The target is a bacterial HicB family protein: MKYAIVVAFSDEDEGYIATVPELPGCSAFGDTEEDAIKEVKIAASLWLSAATKAGRKAPEPIVEKQFKGRFPLRLPGDLRRKLELEAKRKGVSLNQLILQRIA

The starting nanobody, numbered sequentially along its chain: EVQLVESGGGLVQPGGSLTLSCAASGFTISSYLMAWYRQAPGKKRELVAGVTYEGDAEYMDSVKGRFTISRDNAKNSVYLQMNSLRAEDTAVYYCAAAKGFMFRPSYWGQGTLVTVSS

Modelled complex:
């Protein structure tokens, strides 16, 4: 399965919840991580079958996408101002500063 | 009042067949993912099979090729055809309904006992 699975313990359910973030609404519960993973794979297969029958394409798995190196970033004005001033203080471009902070 | 009522359980010989039924009342199954679970003595409840509202089915590996889940939305019912039964299939079988594709059921039946024994 090429979609990511996220497994976490839920105190509320007293067990493990597995989700497939790339398939919205796809999740399963299990008493162990292994059981939750097994069940969420069944749920994912059914999710994909339902999408096909509804005429929707399956989401492209993120691990298979090719990303371009450029995309527009929208910033609130106050945040933009703070980053511009910090970039000037540090002697770097805004782009360099943002990359340094998110890396 | 929401109810899921299983029926069709019983004693069967190894290699035999059995059909379980689940009748829903108090809600319509047409928008639910329907599933069968089972619980063997001393074990945790486990998923057996699931079926979408459009009839697509998937199975756990332990029953694949031997069990068939189906639904009849007009009769508000779900079925489990069990073939080539084995001793390890002995369990209480539960019908369950889940919203969307969340195998965390909202409704559970009371269960029906299947015993596979010589």
């Amino acid at each position: 399965m090429k979609y990511a699975i996220v497994v976490a313990f839920s105190d509320e359910d007293e067990g493990y919840i597995a989700t497939v973030p790339e398939l919205p609404g796809c999740s399963a519960f299990g008493d162990t991580e292994e059981d939750a993973i097994k069940e969420v794979k069944i749920a994912a297969s059914l999710w994909l079958s339902a999408a096909t029958k509804a005429g929707r394409k399956a989401p492209e798995p993120i691990v298979e996408k090719q990303f371009k190196g450029r995309f527009p970033l929208r910033l609130p004005g106050d945040l933009r101002r703070k980053l511009e001033l910090e970039a000037k203080r540090k002697g770097v471009s805004l782009n360099q500063l943002i990359l340094q902070r998110i890396a | 009042e929401v109810q899921l009522v299983e029926s069709g359980g019983g004693l069967v010989q190894p290699g035999g067949s059995l059909t379980l039924s689940c009748a829903a009342s108090g809600f319509t199954i047409s928008s639910y993912l329907m599933a069968w679970y089972r619980q063997a003595p001393g074990k945790k409840r486990e998923l057996v099979a699931g079926v979408t509202y459009e009839g697509d089915a998937e199975y756990m590996d332990s029953v694949k090729g031997r069990f068939t889940i189906s639904r009849d939305n007009a009769k508000n019912s779900v079925y489990l055809q069990m073939n080539s039964l084995r001793a390890e299939d002995t369990a209480v079988y539960y019908c369950a309904a889940a919203k969307g594709f969340m195998f965390r059921p909202s409704y559970w039946g009371q269960g029906t006992l299947v015993t596979v024994s010589s």

All structures and outcomes here were computed, and none has been verified by measurement.

## Mutant 1: Gly50

My verdict on glycine 50 to leucine, as modelled: much worse. Gly50, in CDR2, had only grazed target Leu46, and with leucine the binder could not be placed reliably. There was probably too little room for a large side chain.

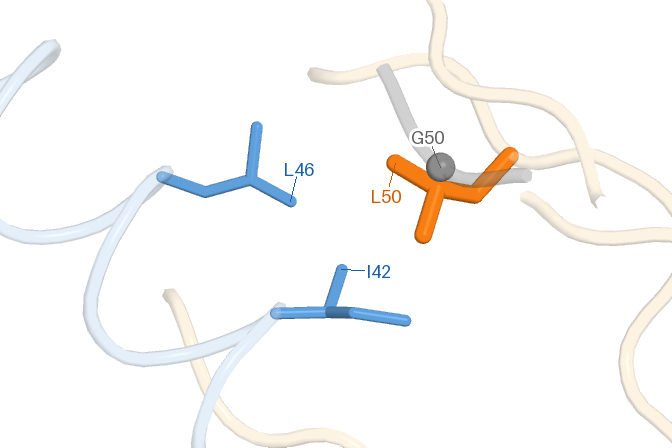
Glycine 50 to leucine beside target Ile42 and Leu46, with the old residue gray, the new one orange and the target's residues blue. The close-ups each come from a single predicted structure, whose polar contacts are dashed; the text goes by what most predictions agree on, which may be fewer bonds.

## Mutant 2: Glu58

Carrying glutamate 58 to aspartate, the binder was predicted to bind far better, and it became the incumbent. In this CDR2 position, both acids lay against target Ile42, Ser45 and Leu46 and hydrogen-bonded to Ser45. Elsewhere, binder Phe103 lost contact with target Glu39. The contacts don't explain the gain, though a shorter side chain may hold the same bond while giving up less freedom.

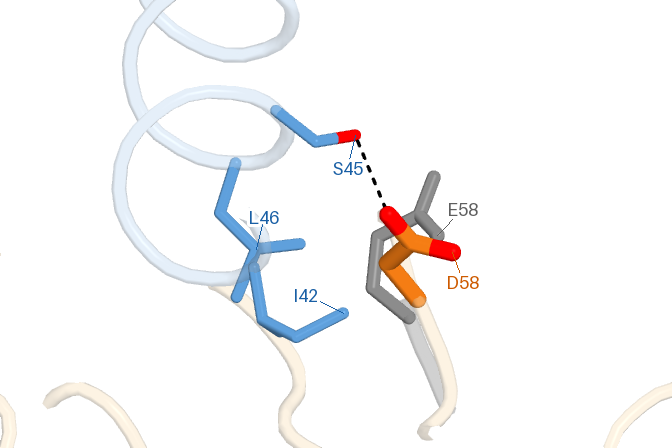
Glutamate 58 to aspartate beside target Ile42, Ser45 and Leu46.

## Mutant 3: Asp58 and Arg104

Given aspartate 58 back to glutamate and arginine 104 to glycine, computed binding dropped sharply. Glycine removed CDR3's salt bridge to target Asp13 and most of this position's contact with target Phe29, while Glu58 missed its hydrogen bond to target Ser45. A new bond from binder Tyr37 to target Glu39 did not compensate. Both replacements probably hurt.

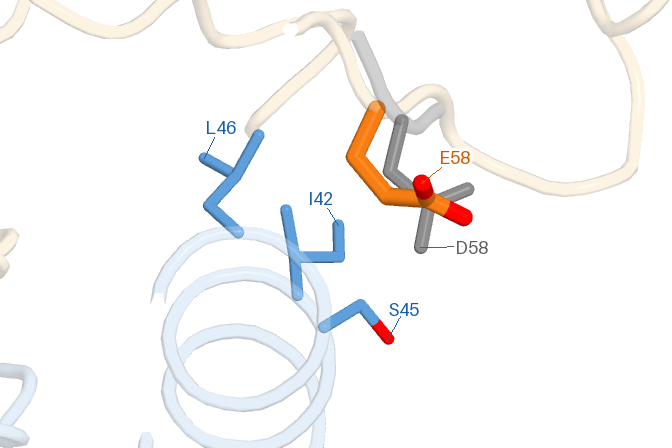
Aspartate 58 to glutamate beside target Ile42, Ser45 and Leu46.

## Mutant 4: Phe101

In short, phenylalanine 101 to valine was predicted to be far worse. This CDR3 ring had rested on target Leu46, Trp47 and Ala50 while its backbone paired with that of target Ser27. The mutant gave no trustworthy complex. Valine is hydrophobic too, but likely too short to cover that patch.

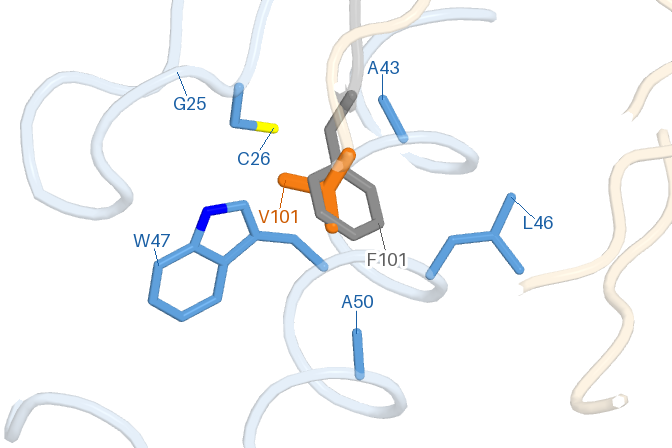
Phenylalanine 101 to valine near target Leu46, Trp47 and Ala50.

## Mutant 5: Ala57

With alanine 57 to tryptophan, predicted binding was badly impaired relative to the incumbent. Either CDR2 residue merely brushed target Leu46, so the bulk bought nothing, and neighboring binder Asp58 lost its packing against target Ser45. The indole may have disturbed that neighbor.

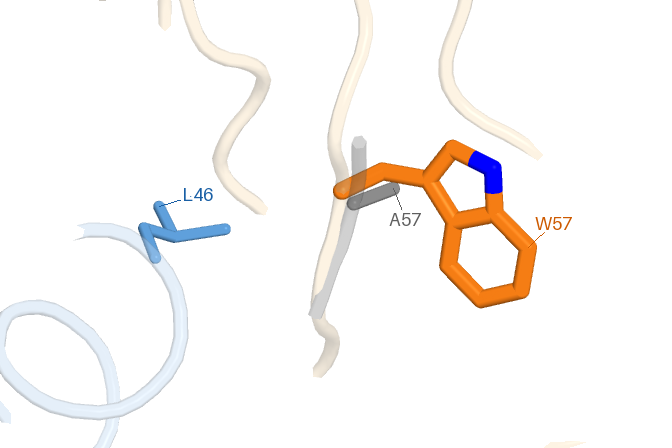
Alanine 57 to tryptophan beside target Leu46.

## Mutant 6: Asp58 and Phe101

After aspartate 58 to serine and phenylalanine 101 to tyrosine, modelled binding fell steeply. Tyr101 kept the old ring's contacts, but Ser58 retained only target Leu46, giving up Ile42 and the bond to Ser45. That points toward serine, although tyrosine's hydroxyl might also be costly on a nonpolar patch.

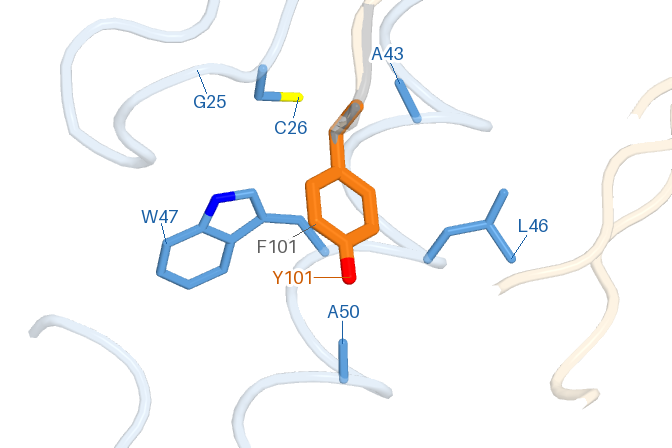
Phenylalanine 101 to tyrosine near target Leu46, Trp47 and Ala50.

## Mutant 7: Thr52 and Phe103

I'd sum up the prediction for threonine 52 to aspartate plus phenylalanine 103 to isoleucine as much worse. No dependable binding mode emerged. Thr52, in CDR2, had touched target Leu46. Phe103, in CDR3, had nestled among target Ala28, Ile42, Ala43 and Leu46, with backbone bonds to Ser27 and Phe29. A charge beside leucine or the missing ring could each be responsible.

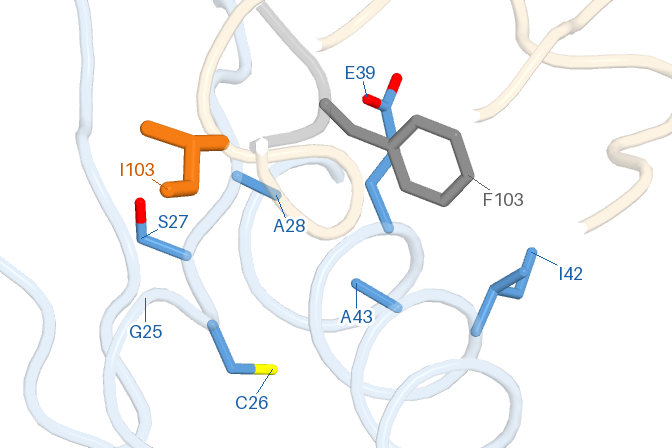
Phenylalanine 103 to isoleucine near target Ala28, Ile42 and Ala43.

## Mutant 8: Phe101 and Phe103

Carrying phenylalanine 101 to methionine and phenylalanine 103 to tyrosine, the binder was expected to bind far less well. Met101 left the target's helix and only skimmed its Gly25 and Ser27. Tyr103 shifted onto target strand residues, including Ile17 and Phe29, and hydrogen-bonded to target Asp13. Both positions thus lost their hydrophobic hold on the helix, a plausible cause.

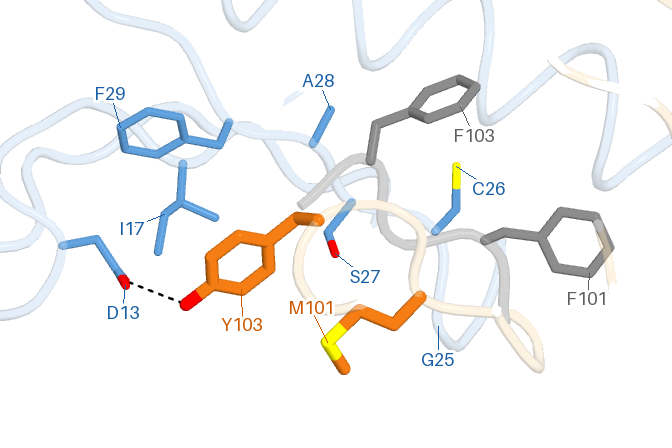
Phenylalanine 101 to methionine and phenylalanine 103 to tyrosine near target Asp13, Ile17, Ser27 and Phe29.

## Mutant 9: Tyr53 and Met102

Given tyrosine 53 to tryptophan and methionine 102 to aspartate, predicted binding rose, and both were carried forward. Position 53, in CDR2, still only grazed target Ala50. In CDR3, Asp102 hydrogen-bonded to target Ser27, which methionine had hardly reached. Binder Leu33 also gained contact with target Leu46, while binder Phe103 lost that contact and its backbone bond to target Phe29. A polar partner for serine is the tempting explanation, but neither replacement was tested alone.

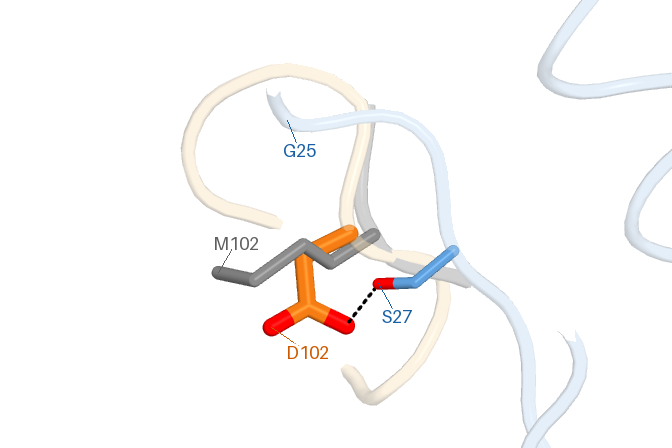
Methionine 102 to aspartate beside target Gly25 and Ser27.

## Mutant 10: Ala57 and Phe103

The computed verdict on alanine 57 to aspartate with phenylalanine 103 to tryptophan was far worse. Position 57 stayed marginal. Trp103 touched target Ala28, Ala43 and Leu46 but lost Ile42 and the backbone bond to Ser27. The larger ring may have displaced the backbone, though the added charge could share the blame.

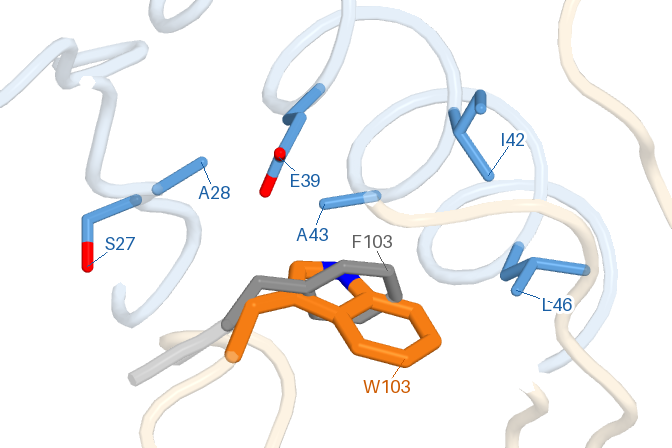
Phenylalanine 103 to tryptophan near target Ser27, Ala28, Ile42, Ala43 and Leu46.

## Mutant 11: Phe103 and Arg104

With phenylalanine 103 to glutamate and arginine 104 to serine, modelled binding was severely impaired, and the binder's placement became uncertain. Glutamate would put a charge among nonpolar target Ala28, Ile42 and Ala43. Serine could not reproduce arginine's salt bridge to target Asp13 and would probably fall short of Ile17 and Phe29.

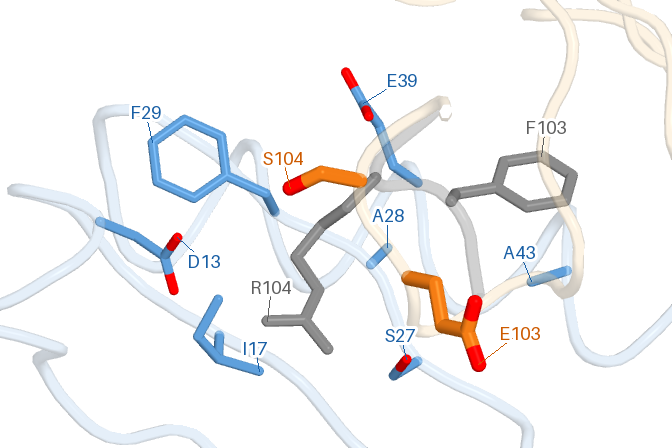
Phenylalanine 103 to glutamate and arginine 104 to serine, laid onto the incumbent's pose, near target Asp13, Ala28, Phe29 and Ala43.

## Mutant 12: Trp53 and Arg104

After tryptophan 53 to glutamine and arginine 104 to lysine, predicted binding dropped. Lys104 preserved the salt bridge to target Asp13 and contact with Phe29 but lost Ile17, while Gln53 made no lasting contact. Arginine's broad, flat tip may matter beyond its charge, or the ring at 53 may have contributed.

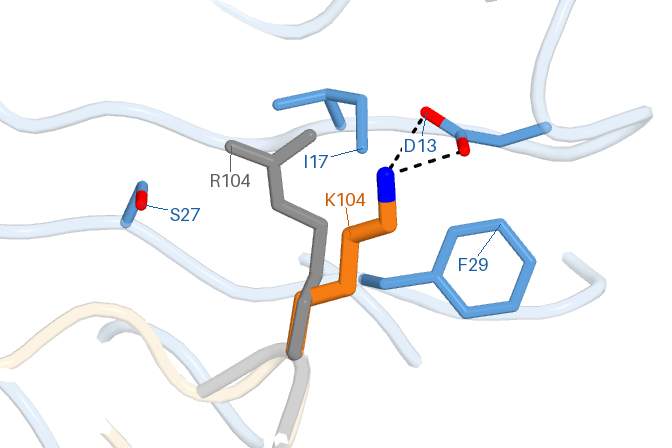
Arginine 104 to lysine near target Asp13, Ile17 and Phe29.

## Mutant 13: Leu33 and Ala98

In a word, the prediction for leucine 33 to valine plus alanine 98 to isoleucine was better, and this became the incumbent. Val33, in CDR1, drew back from target Leu46, while position 98, in CDR3, had no stable target contact before or after. Binder Phe103 regained target Leu46, binder Asp102 gained a backbone bond to target Gly25, and binder Met60 reached target Glu39. I suspect an indirect effect on how CDR3 sat, from either replacement or both.

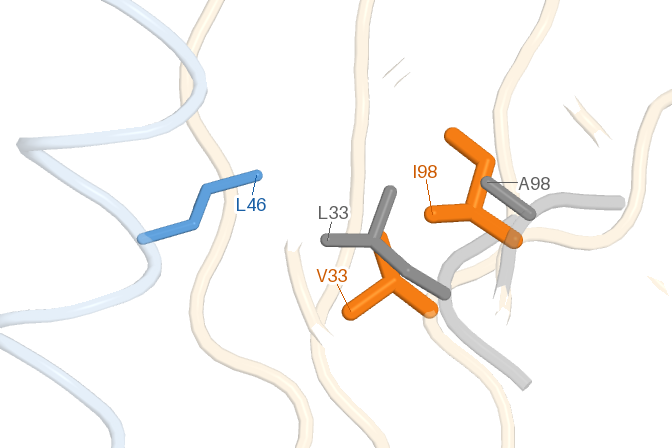
Leucine 33 to valine and alanine 98 to isoleucine, shown with target Leu46.

## Mutant 14: Tyr59 and Phe101

Carrying tyrosine 59 to valine and phenylalanine 101 to lysine, the binder was predicted to be far weaker, with no convincing bound arrangement. Tyr59, in CDR2, had only brushed target Ile42. The likelier cause was a charged chain replacing the ring on target Leu46, Trp47 and Ala50.

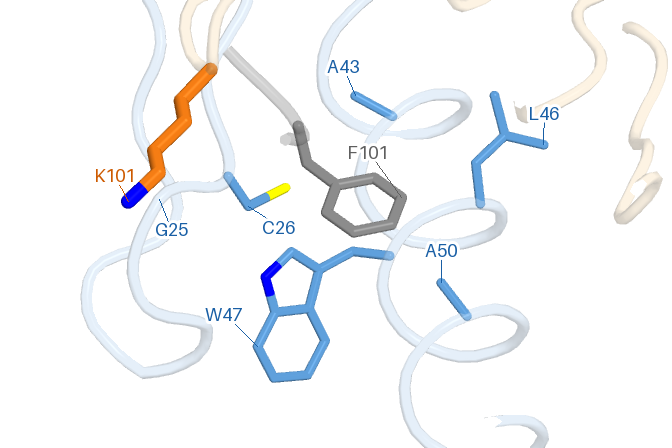
Phenylalanine 101 to lysine near target Leu46, Trp47 and Ala50.

## Mutant 15: Asp58 and Phe103

Given aspartate 58 to tryptophan and phenylalanine 103 to aspartate, computed binding plunged, and no reliable complex was found. Tryptophan probably crowded the spot where a small acid had bonded to target Ser45, while Asp103 would face nonpolar target Ala28, Ala43 and Leu46.

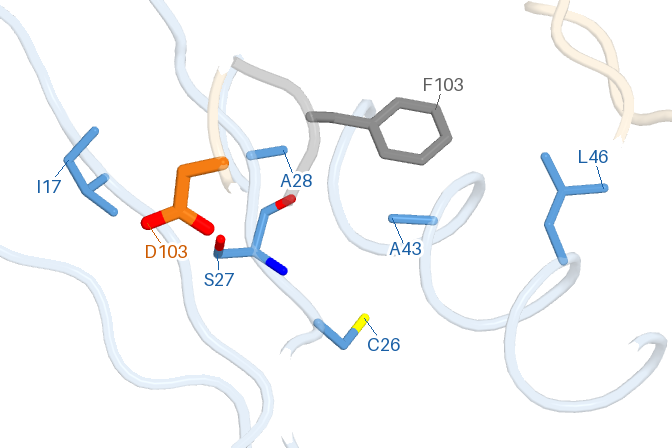
Phenylalanine 103 to aspartate, laid onto the incumbent's pose, near target Ala28, Ala43 and Leu46.

## Mutant 16: Asp102

My word for aspartate 102 to threonine, as modelled, would be neutral, and the incumbent kept aspartate. Thr102 held the backbone pairing with target Gly25 and traded the bond to Ser27 for another to Gly25's backbone. Negative charge therefore seemed dispensable here.

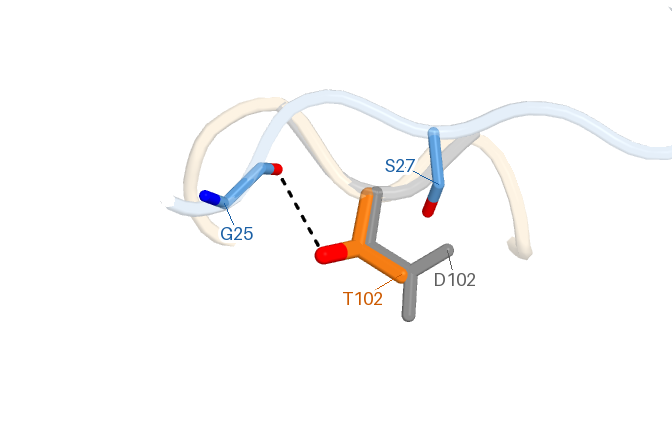
Aspartate 102 to threonine beside target Gly25 and Ser27.

## Mutant 17: Arg104

With arginine 104 to tyrosine, predicted binding was greatly impaired. Tyr104 still touched target Phe29, but lost Ile17 and offered Asp13 a hydrogen bond in place of a salt bridge. Binder Asp102 also lost its backbone bond to target Gly25. This single replacement suggested that a neutral ring could not match arginine's charge and reach.

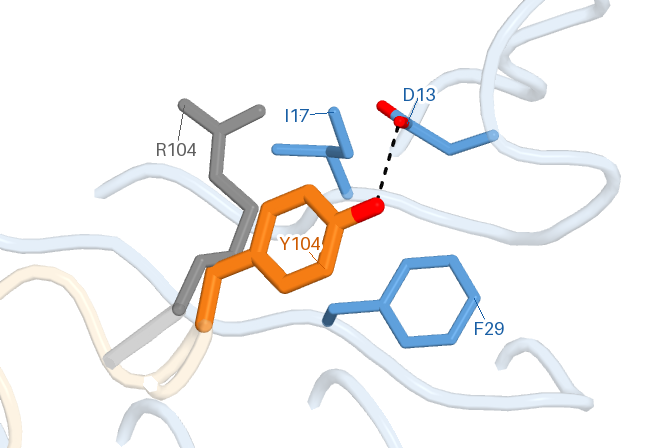
Arginine 104 to tyrosine beside target Asp13, Ile17 and Phe29.

## The design and its interface

The best design was mutant 13, predicted to bind far better than the start. It carried leucine 33 to valine, tyrosine 53 to tryptophan, glutamate 58 to aspartate, alanine 98 to isoleucine and methionine 102 to aspartate.

Its sequence: EVQLVESGGGLVQPGGSLTLSCAASGFTISSYVMAWYRQAPGKKRELVAGVTWEGDADYMDSVKGRFTISRDNAKNSVYLQMNSLRAEDTAVYYCAAIKGFDFRPSYWGQGTLVTVSS

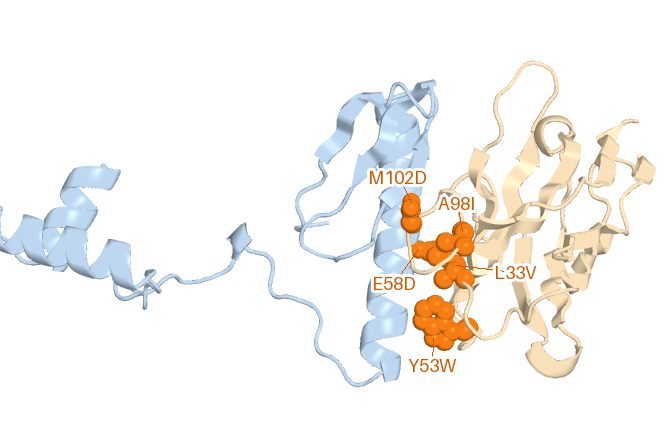
The whole final complex, with the target pale blue, the binder pale orange and side chains that differ from the start as orange spheres.

The predictions favor a CDR3 that pairs its backbone with target Gly25 and Ser27 and sets phenylalanines at 101 and 103 against the target's hydrophobic helix face, around Ala43, Leu46, Trp47 and Ala50. Between them, binder position 102 suits a small polar residue, either aspartate or threonine. At 104 they favor arginine, which bridges to target Asp13 while covering Ile17 and Phe29.

In CDR2, aspartate is preferred at 58, facing target Ser45, and this was the only gain traced to a single replacement. The binder's framework residues Lys44, Leu47 and Met60, along with Glu54 and Asp56, extended the interface but were never varied. Val33, Trp53 and Ile98 are supported only as members of pairs.

The predictions argue against bulk at binder positions 50 and 57, a small branched residue at 101 and a neutral one at 104. Less directly, since those replacements came in pairs, they also argue against exchanging either phenylalanine for a charged residue or a different ring.